User: My starting design is a 74-residue minibinder against a TerB family tellurite resistance protein from a Vulcanimicrobiota bacterium.

Target: MNGLVQALFQMVWSDNIVSPEEVSALTVVLRKMGYSLPEVICLLDENLSEPPEEAPPLMLDHLFETREEQKQALEALMTICFSTGSIGPEQIGYIEGLVVRMGLTAEELEQLRQNAMKAGQSC

Binder: PTKEEFIERFKEFFAEKGYRSLIIEDENLIRVEIDGDIAELDKNGNIEIYGEGEDEEVRVDLHIFAIMLRRYLQ

The predicted pose of the binder on its target:
Amino acid sequence: MNGLVQALFQMVWSDNIVSPEEVSALTVVLRKMGYSLPEVICLLDENLSEPPEEAPPLMLDHLFETREEQKQALEALMTICFSTGSIGPEQIGYIEGLVVRMGLTAEELEQLRQNAMKAGQSC
Amino acid sequence: PTKEEFIERFKEFFAEKGYRSLIIEDENLIRVEIDGDIAELDKNGNIEIYGEGEDEEVRVDLHIFAIMLRRYLQ
Repeated sequence: MNGLVQALFQMVWSDNIVSPEEVSALTVVLRKMGYSLPEVICLLDENLSEPPEEAPPLMLDHLFETREEQKQALEALMTICFSTGSIGPEQIGYIEGLVVRMGLTAEELEQLRQNAMKAGQSC
Repeated sequence: PTKEEFIERFKEFFAEKGYRSLIIEDENLIRVEIDGDIAELDKNGNIEIYGEGEDEEVRVDLHIFAIMLRRYLQ
């Protein structure tokens, strides 16, 4: 399981309340990443029965070579956050850390926020 | 959340999607029916999804419900 997928499940569990909206958004994100439906079901089965143990920090710049790929990965994480309409402090802190590490401009961050809100609301 | 709160939360989610859902629980399994598709969760945690439905989204949502419901088995 790659580090982005692990971070996505960690995001879903970050407030210790897994909601149907978060999981629905997660399945859409996983399908966009190229996982087949059976593979998505398998990942859900493996990762949703109980809270995960603490995961290592996500290093987007180690997983992806281009800034555009790193931005798309961050957008996926933010989509989960916006799916419930309520973002917890652990989710906020996690996202803010990634934003700082990438050195996103205000314009880039606003574009990612708008994209993620639109995607999370359509789930 | 309690099992009852979880089930009610999911019923709301199903209703928002336009699904007609029925949840039946007995001593051996929990059964969820949505629009002709069925998910069954037994007390050992085994999940079976079946039915005549052709809507992949319904089957995915049934899997999600069953997997998350598994936390409440005793």

How does it sit?

Model: Two binder helices meet the target. The first sets R9, F10 and F13 around target P20, E21 and S24. The second lays V60, H63, I64, I67 and M68 across a mostly hydrophobic surface including target V18, V23, L37, I41 and L44. At its flanks, binder E56 and R70 form salt bridges with target R31 and D45, respectively. All structures and binding outcomes here are predicted, not measured.

User: Binder F13 rests on target P20, E21 and S24, and binder E16 lies near the like-charged E21. Is F13L/E16K predicted to bind more strongly or more weakly?

Model: More weakly, and the model finds no reliable pose. Losing the aromatic face may outweigh any charge benefit, but the two substitutions cannot be separated.

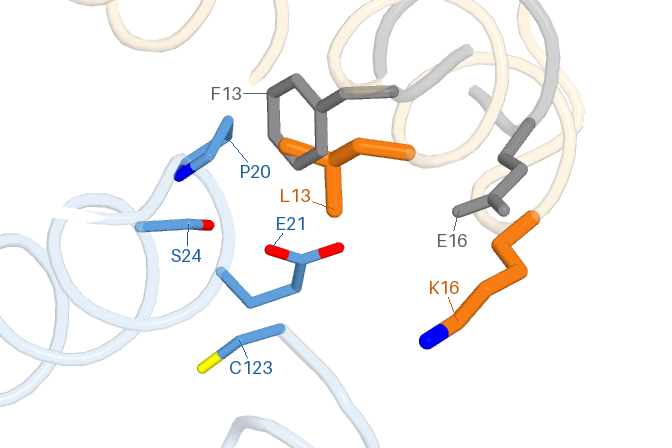
F13L/E16K, with old side chains gray, new ones orange, and target P20, E21, S24 and C123 blue. The close-ups each come from a single predicted structure, whose polar contacts are dashed; the description keeps to bonds found in a majority of the models.

User: Binder M68 contacts target V18 and V23. Is M68D predicted to be the better binder?

Model: No, far worse, with no dependable placement. Burying a carboxylate against valines probably costs hydration and offers nothing in return.

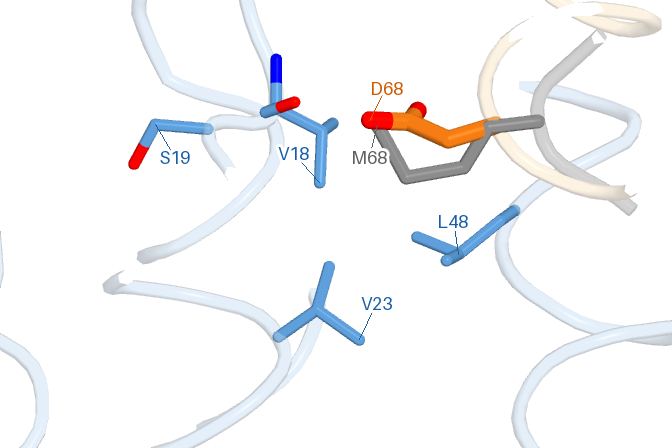
M68D beside target V18, S19, V23 and L48.

User: Binder R9 forms a salt bridge with target E21. Can I order R9Y without worrying about losing binding?

Model: No, predicted binding drops sharply and the pose becomes uncertain. Tyrosine lacks the positive charge, which likely matters beside that glutamate.

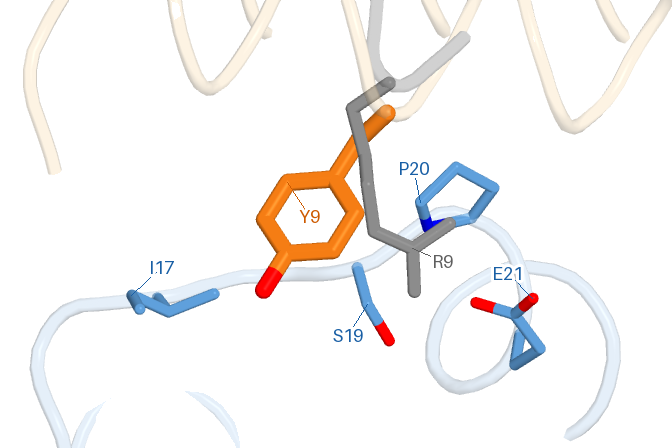
R9Y beside target I17, S19, P20 and E21.

User: Binder I64 touches target V23. Is predicted binding stronger or weaker with I64H?

Model: Weaker, and no clear arrangement emerges. A polar ring probably suits this hydrophobic spot less well than isoleucine.

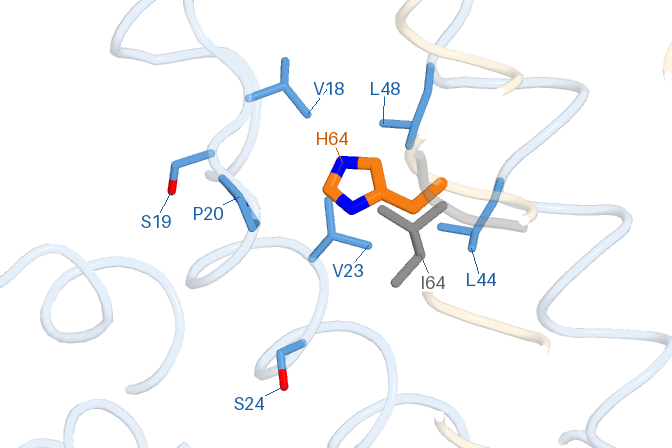
I64H among target residues including V23, L44 and L48.

User: Back at binder R9, the partner of target E21, does R9T make a better predicted binder?

Model: No, a much worse one, without a trustworthy pose. A small polar residue fails as the aromatic one does, suggesting that arginine's charge and reach both count.

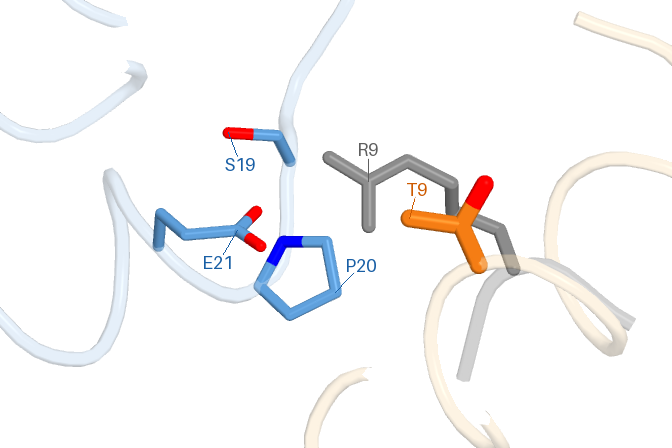
R9T beside target S19, P20 and E21.

User: Binder F10 touches target P20, and F13 covers target P20, E21 and S24. Can I order F10W/F13W without risking binding?

Model: Yes, binding is predicted to improve, so this replaces the start as the incumbent, the best design so far. Binder W10 adds target V23, while W13 keeps the old contacts. Binder M68 trades target V23 for L48, and binder I67 leaves target L44. Broader rings plausibly cover the proline region better, though neither substitution earns the credit alone.

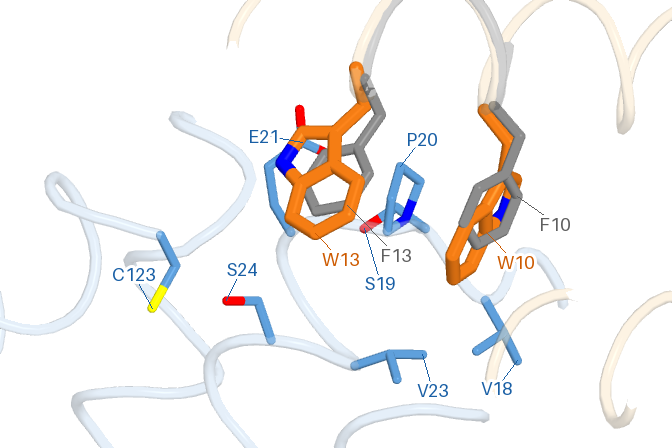
F10W/F13W around target P20, E21, V23 and S24.

User: Binder W10 now lies against target P20 and V23. Does the model make W10K stronger or weaker?

Model: Far weaker, and it cannot settle on a pose. Lysine likely gives up broad nonpolar cover and brings charge to a hydrophobic patch.

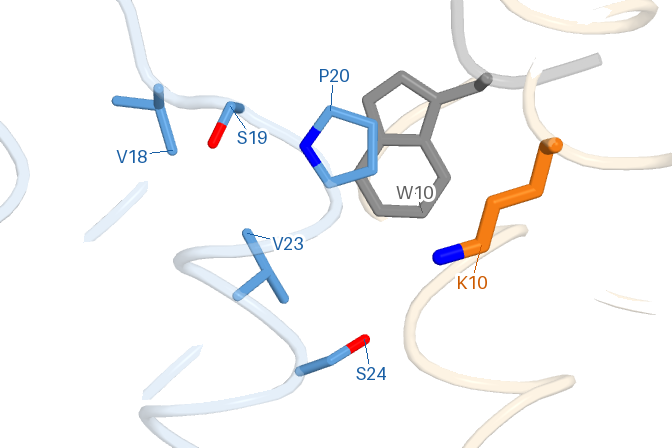
W10K beside target V18, P20 and V23.

User: In the incumbent, binder I64 meets target V23 and L44. Is I64V predicted to bind better?

Model: No, worse. Valine keeps target V23 but loses L44. With the histidine result, this suggests the position needs both nonpolar character and isoleucine's length.

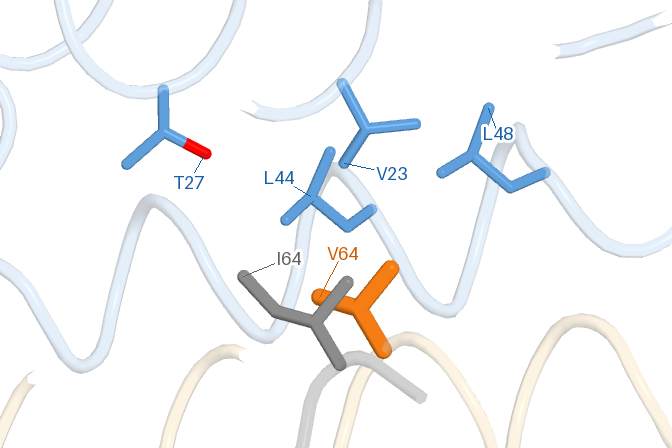
I64V beside target V23, T27, L44 and L48.

User: Binder I67 sits against target D45. Can I order I67W and expect to keep binding?

Model: No, predicted binding falls steeply. Tryptophan touches target I41 and D45, but the binder shifts. Its I64 moves from target V23 to T27, its M68 leaves target V18, and its R70 loses the salt bridge to target D45. The bulky ring probably pushes the helix out of place.

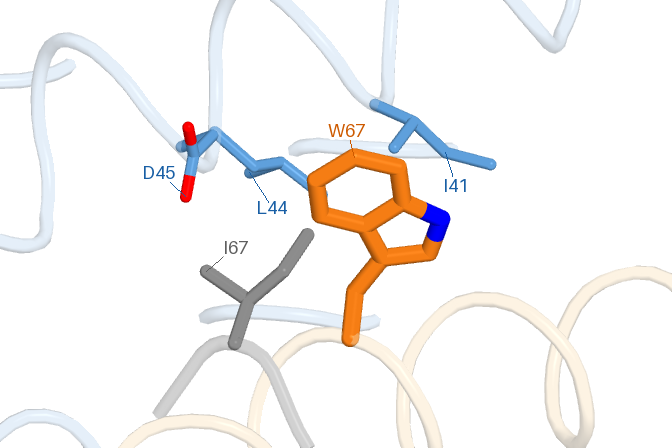
I67W beside target I41, L44 and D45.

User: Binder R71 leans on the target's W13 and S49. Is R71Q computed to be stronger or weaker?

Model: Weaker. Glutamine only grazes those residues, probably because it is too short to lie along them as arginine does.

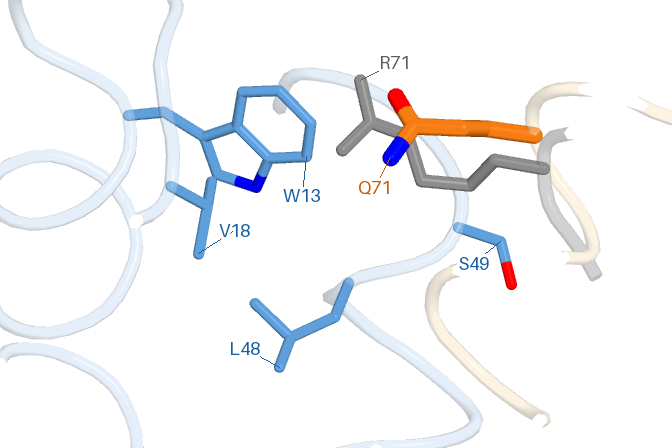
R71Q beside target W13, V18, L48 and S49.

User: Returning to binder I67, against target D45, is I67A the better predicted binder?

Model: Yes, and it becomes the incumbent. The pose shifts and alanine touches target I41. Binder I64 swaps target V23 for L37, and binder M68 leaves target V18. Binder R71 leaves the target's W13 and hydrogen-bonds to the backbone of target L48. Given the tryptophan result, a small side chain may let the helix seat more comfortably, though these mixed contact changes do not establish that.

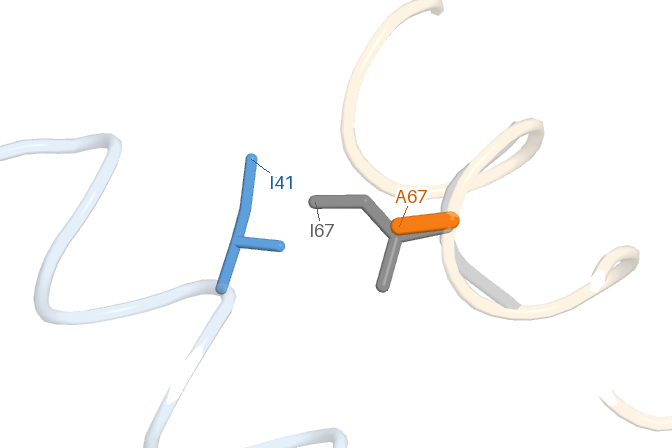
I67A beside target I41, with the earlier binder overlaid on the variant's pose.

User: Binder R9 now touches target P20 as well as pairing with E21, and binder W10 covers target P20 and V23. Can I order R9F/W10Y without losing binding?

Model: No, a large loss is predicted, with no convincing pose. Removing the salt bridge is the likely cause, as in the other R9 designs, but the smaller ring at position 10 may contribute.

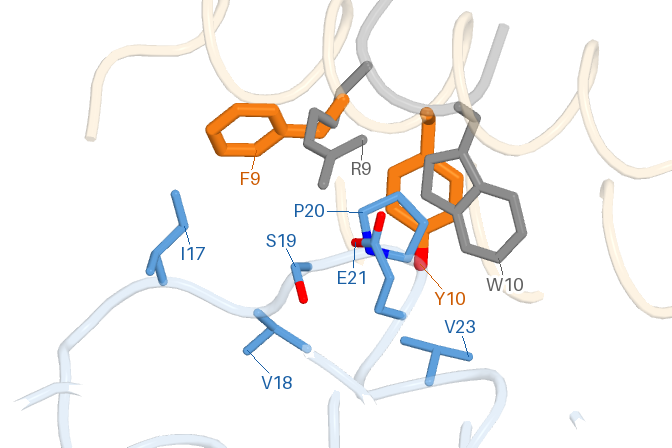
R9F/W10Y around target V18, P20, E21 and V23.

User: Binder R9 has those same contacts, and binder R71 touches target L48 and hydrogen-bonds to its backbone. Is R9F/R71Y stronger or weaker in the prediction?

Model: Much weaker, again without a reliable placement. Losing R9 could be enough to explain it, so this says little about tyrosine at position 71.

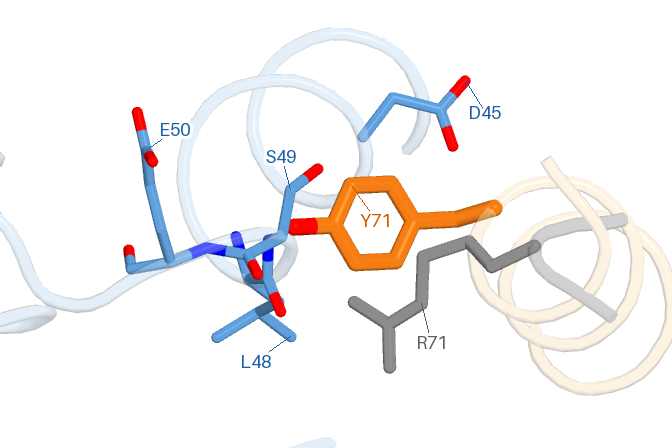
R71Y near target D45, L48, S49 and E50, with the variant overlaid on the earlier design's pose.

User: Binder W13 covers target P20, E21 and S24, while binder E57 has no consistent target contact. Is W13D/E57S predicted to bind better?

Model: No, far worse, and its pose is unresolved. Aspartate removes the ring and puts negative charge near target E21, making it the likelier cause, although it is not tested alone.

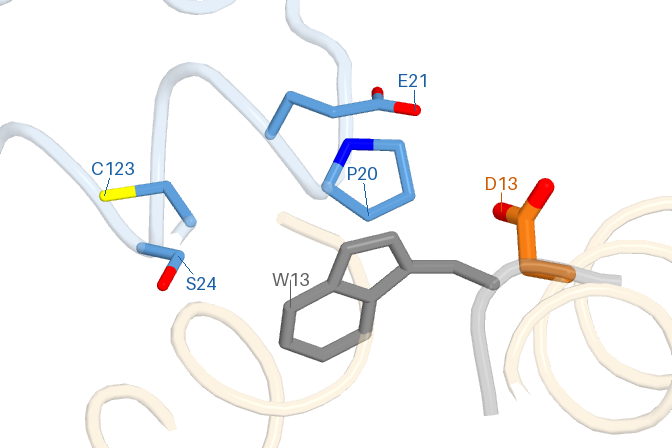
W13D near target P20, E21, S24 and C123, with the variant overlaid on the earlier design's pose.

User: Binder V60 contacts target L37. Can I order V60F without worrying about binding?

Model: No, binding is expected to drop heavily, and no firm pose appears. Both residues are hydrophobic, so the ring is probably just too large.

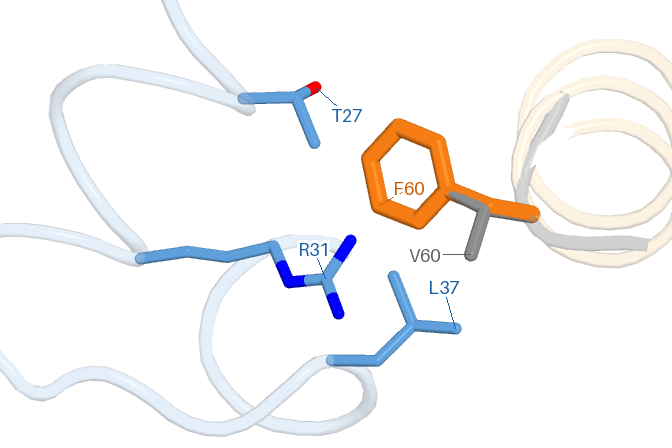
V60F near target T27, R31 and L37, with the variant overlaid on the earlier design's pose.

User: Binder D61 makes no lasting contact with the target. Is predicted binding stronger or weaker with D61H?

Model: Stronger, making this the incumbent. Histidine hydrogen-bonds to the backbone of target P20 and nestles against P20, V23 and S24. The pose shifts: binder E56 pairs with target R31 and touches L37, and binder V60 gains target I41. Meanwhile binder W13 loses target S24, binder I64 loses target L37, and binder R71 loses its backbone hydrogen bond. Histidine likely helps by supplying a ring and a hydrogen-bond donor where aspartate offers neither.

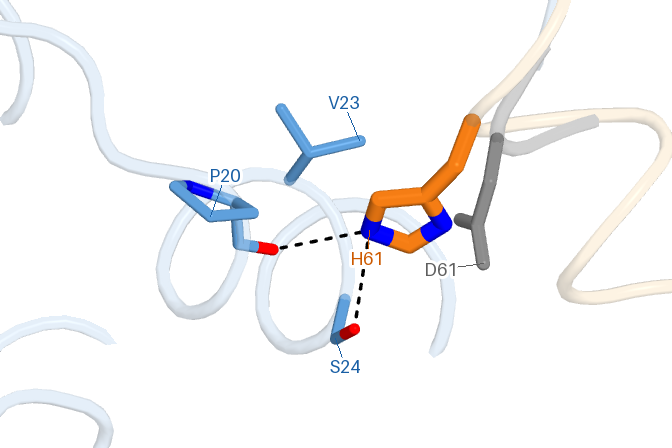
D61H beside target P20, V23 and S24, with the earlier binder overlaid on the variant's pose.

User: Which design is best overall?

Model: The one carrying F10W/F13W/D61H/I67A, which is predicted to bind far better than the start and has a confidently modelled interface.

Final binder: PTKEEFIERWKEWFAEKGYRSLIIEDENLIRVEIDGDIAELDKNGNIEIYGEGEDEEVRVHLHIFAAMLRRYLQ

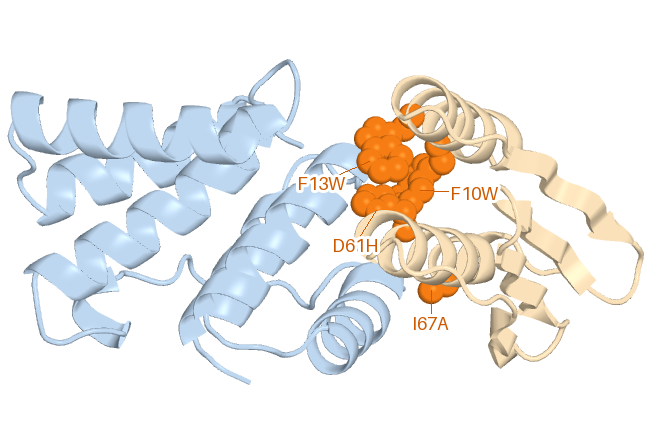
The final complex, with the target pale blue, the binder pale orange, and side chains that differ from the start as orange spheres.

User: What does this target want from a binder?

Model: The predictions favor surrounding target P20 with rings: tryptophans at binder positions 10 and 13, and a hydrogen-bonding histidine at 61. They also favor arginine at 9, paired with target E21, since every design replacing it fares far worse.

Along the second helix, they favor nonpolar side chains of matched size: compact V60 against target L37 and I41, I64 against target V23 and L44, M68 against target V18 and L48, and a small alanine at 67. Binder E56 and R70 flank these with salt bridges to target R31 and D45, though neither is tested by substitution. Arginine is preferred to glutamine at 71 in an earlier pose, but has no steady contact in the final one.

The predictions argue against charge at 10 or 68, a polar or shorter residue at 64, bulky rings at 60 or 67, and probably against giving up the aromatic ring at 13.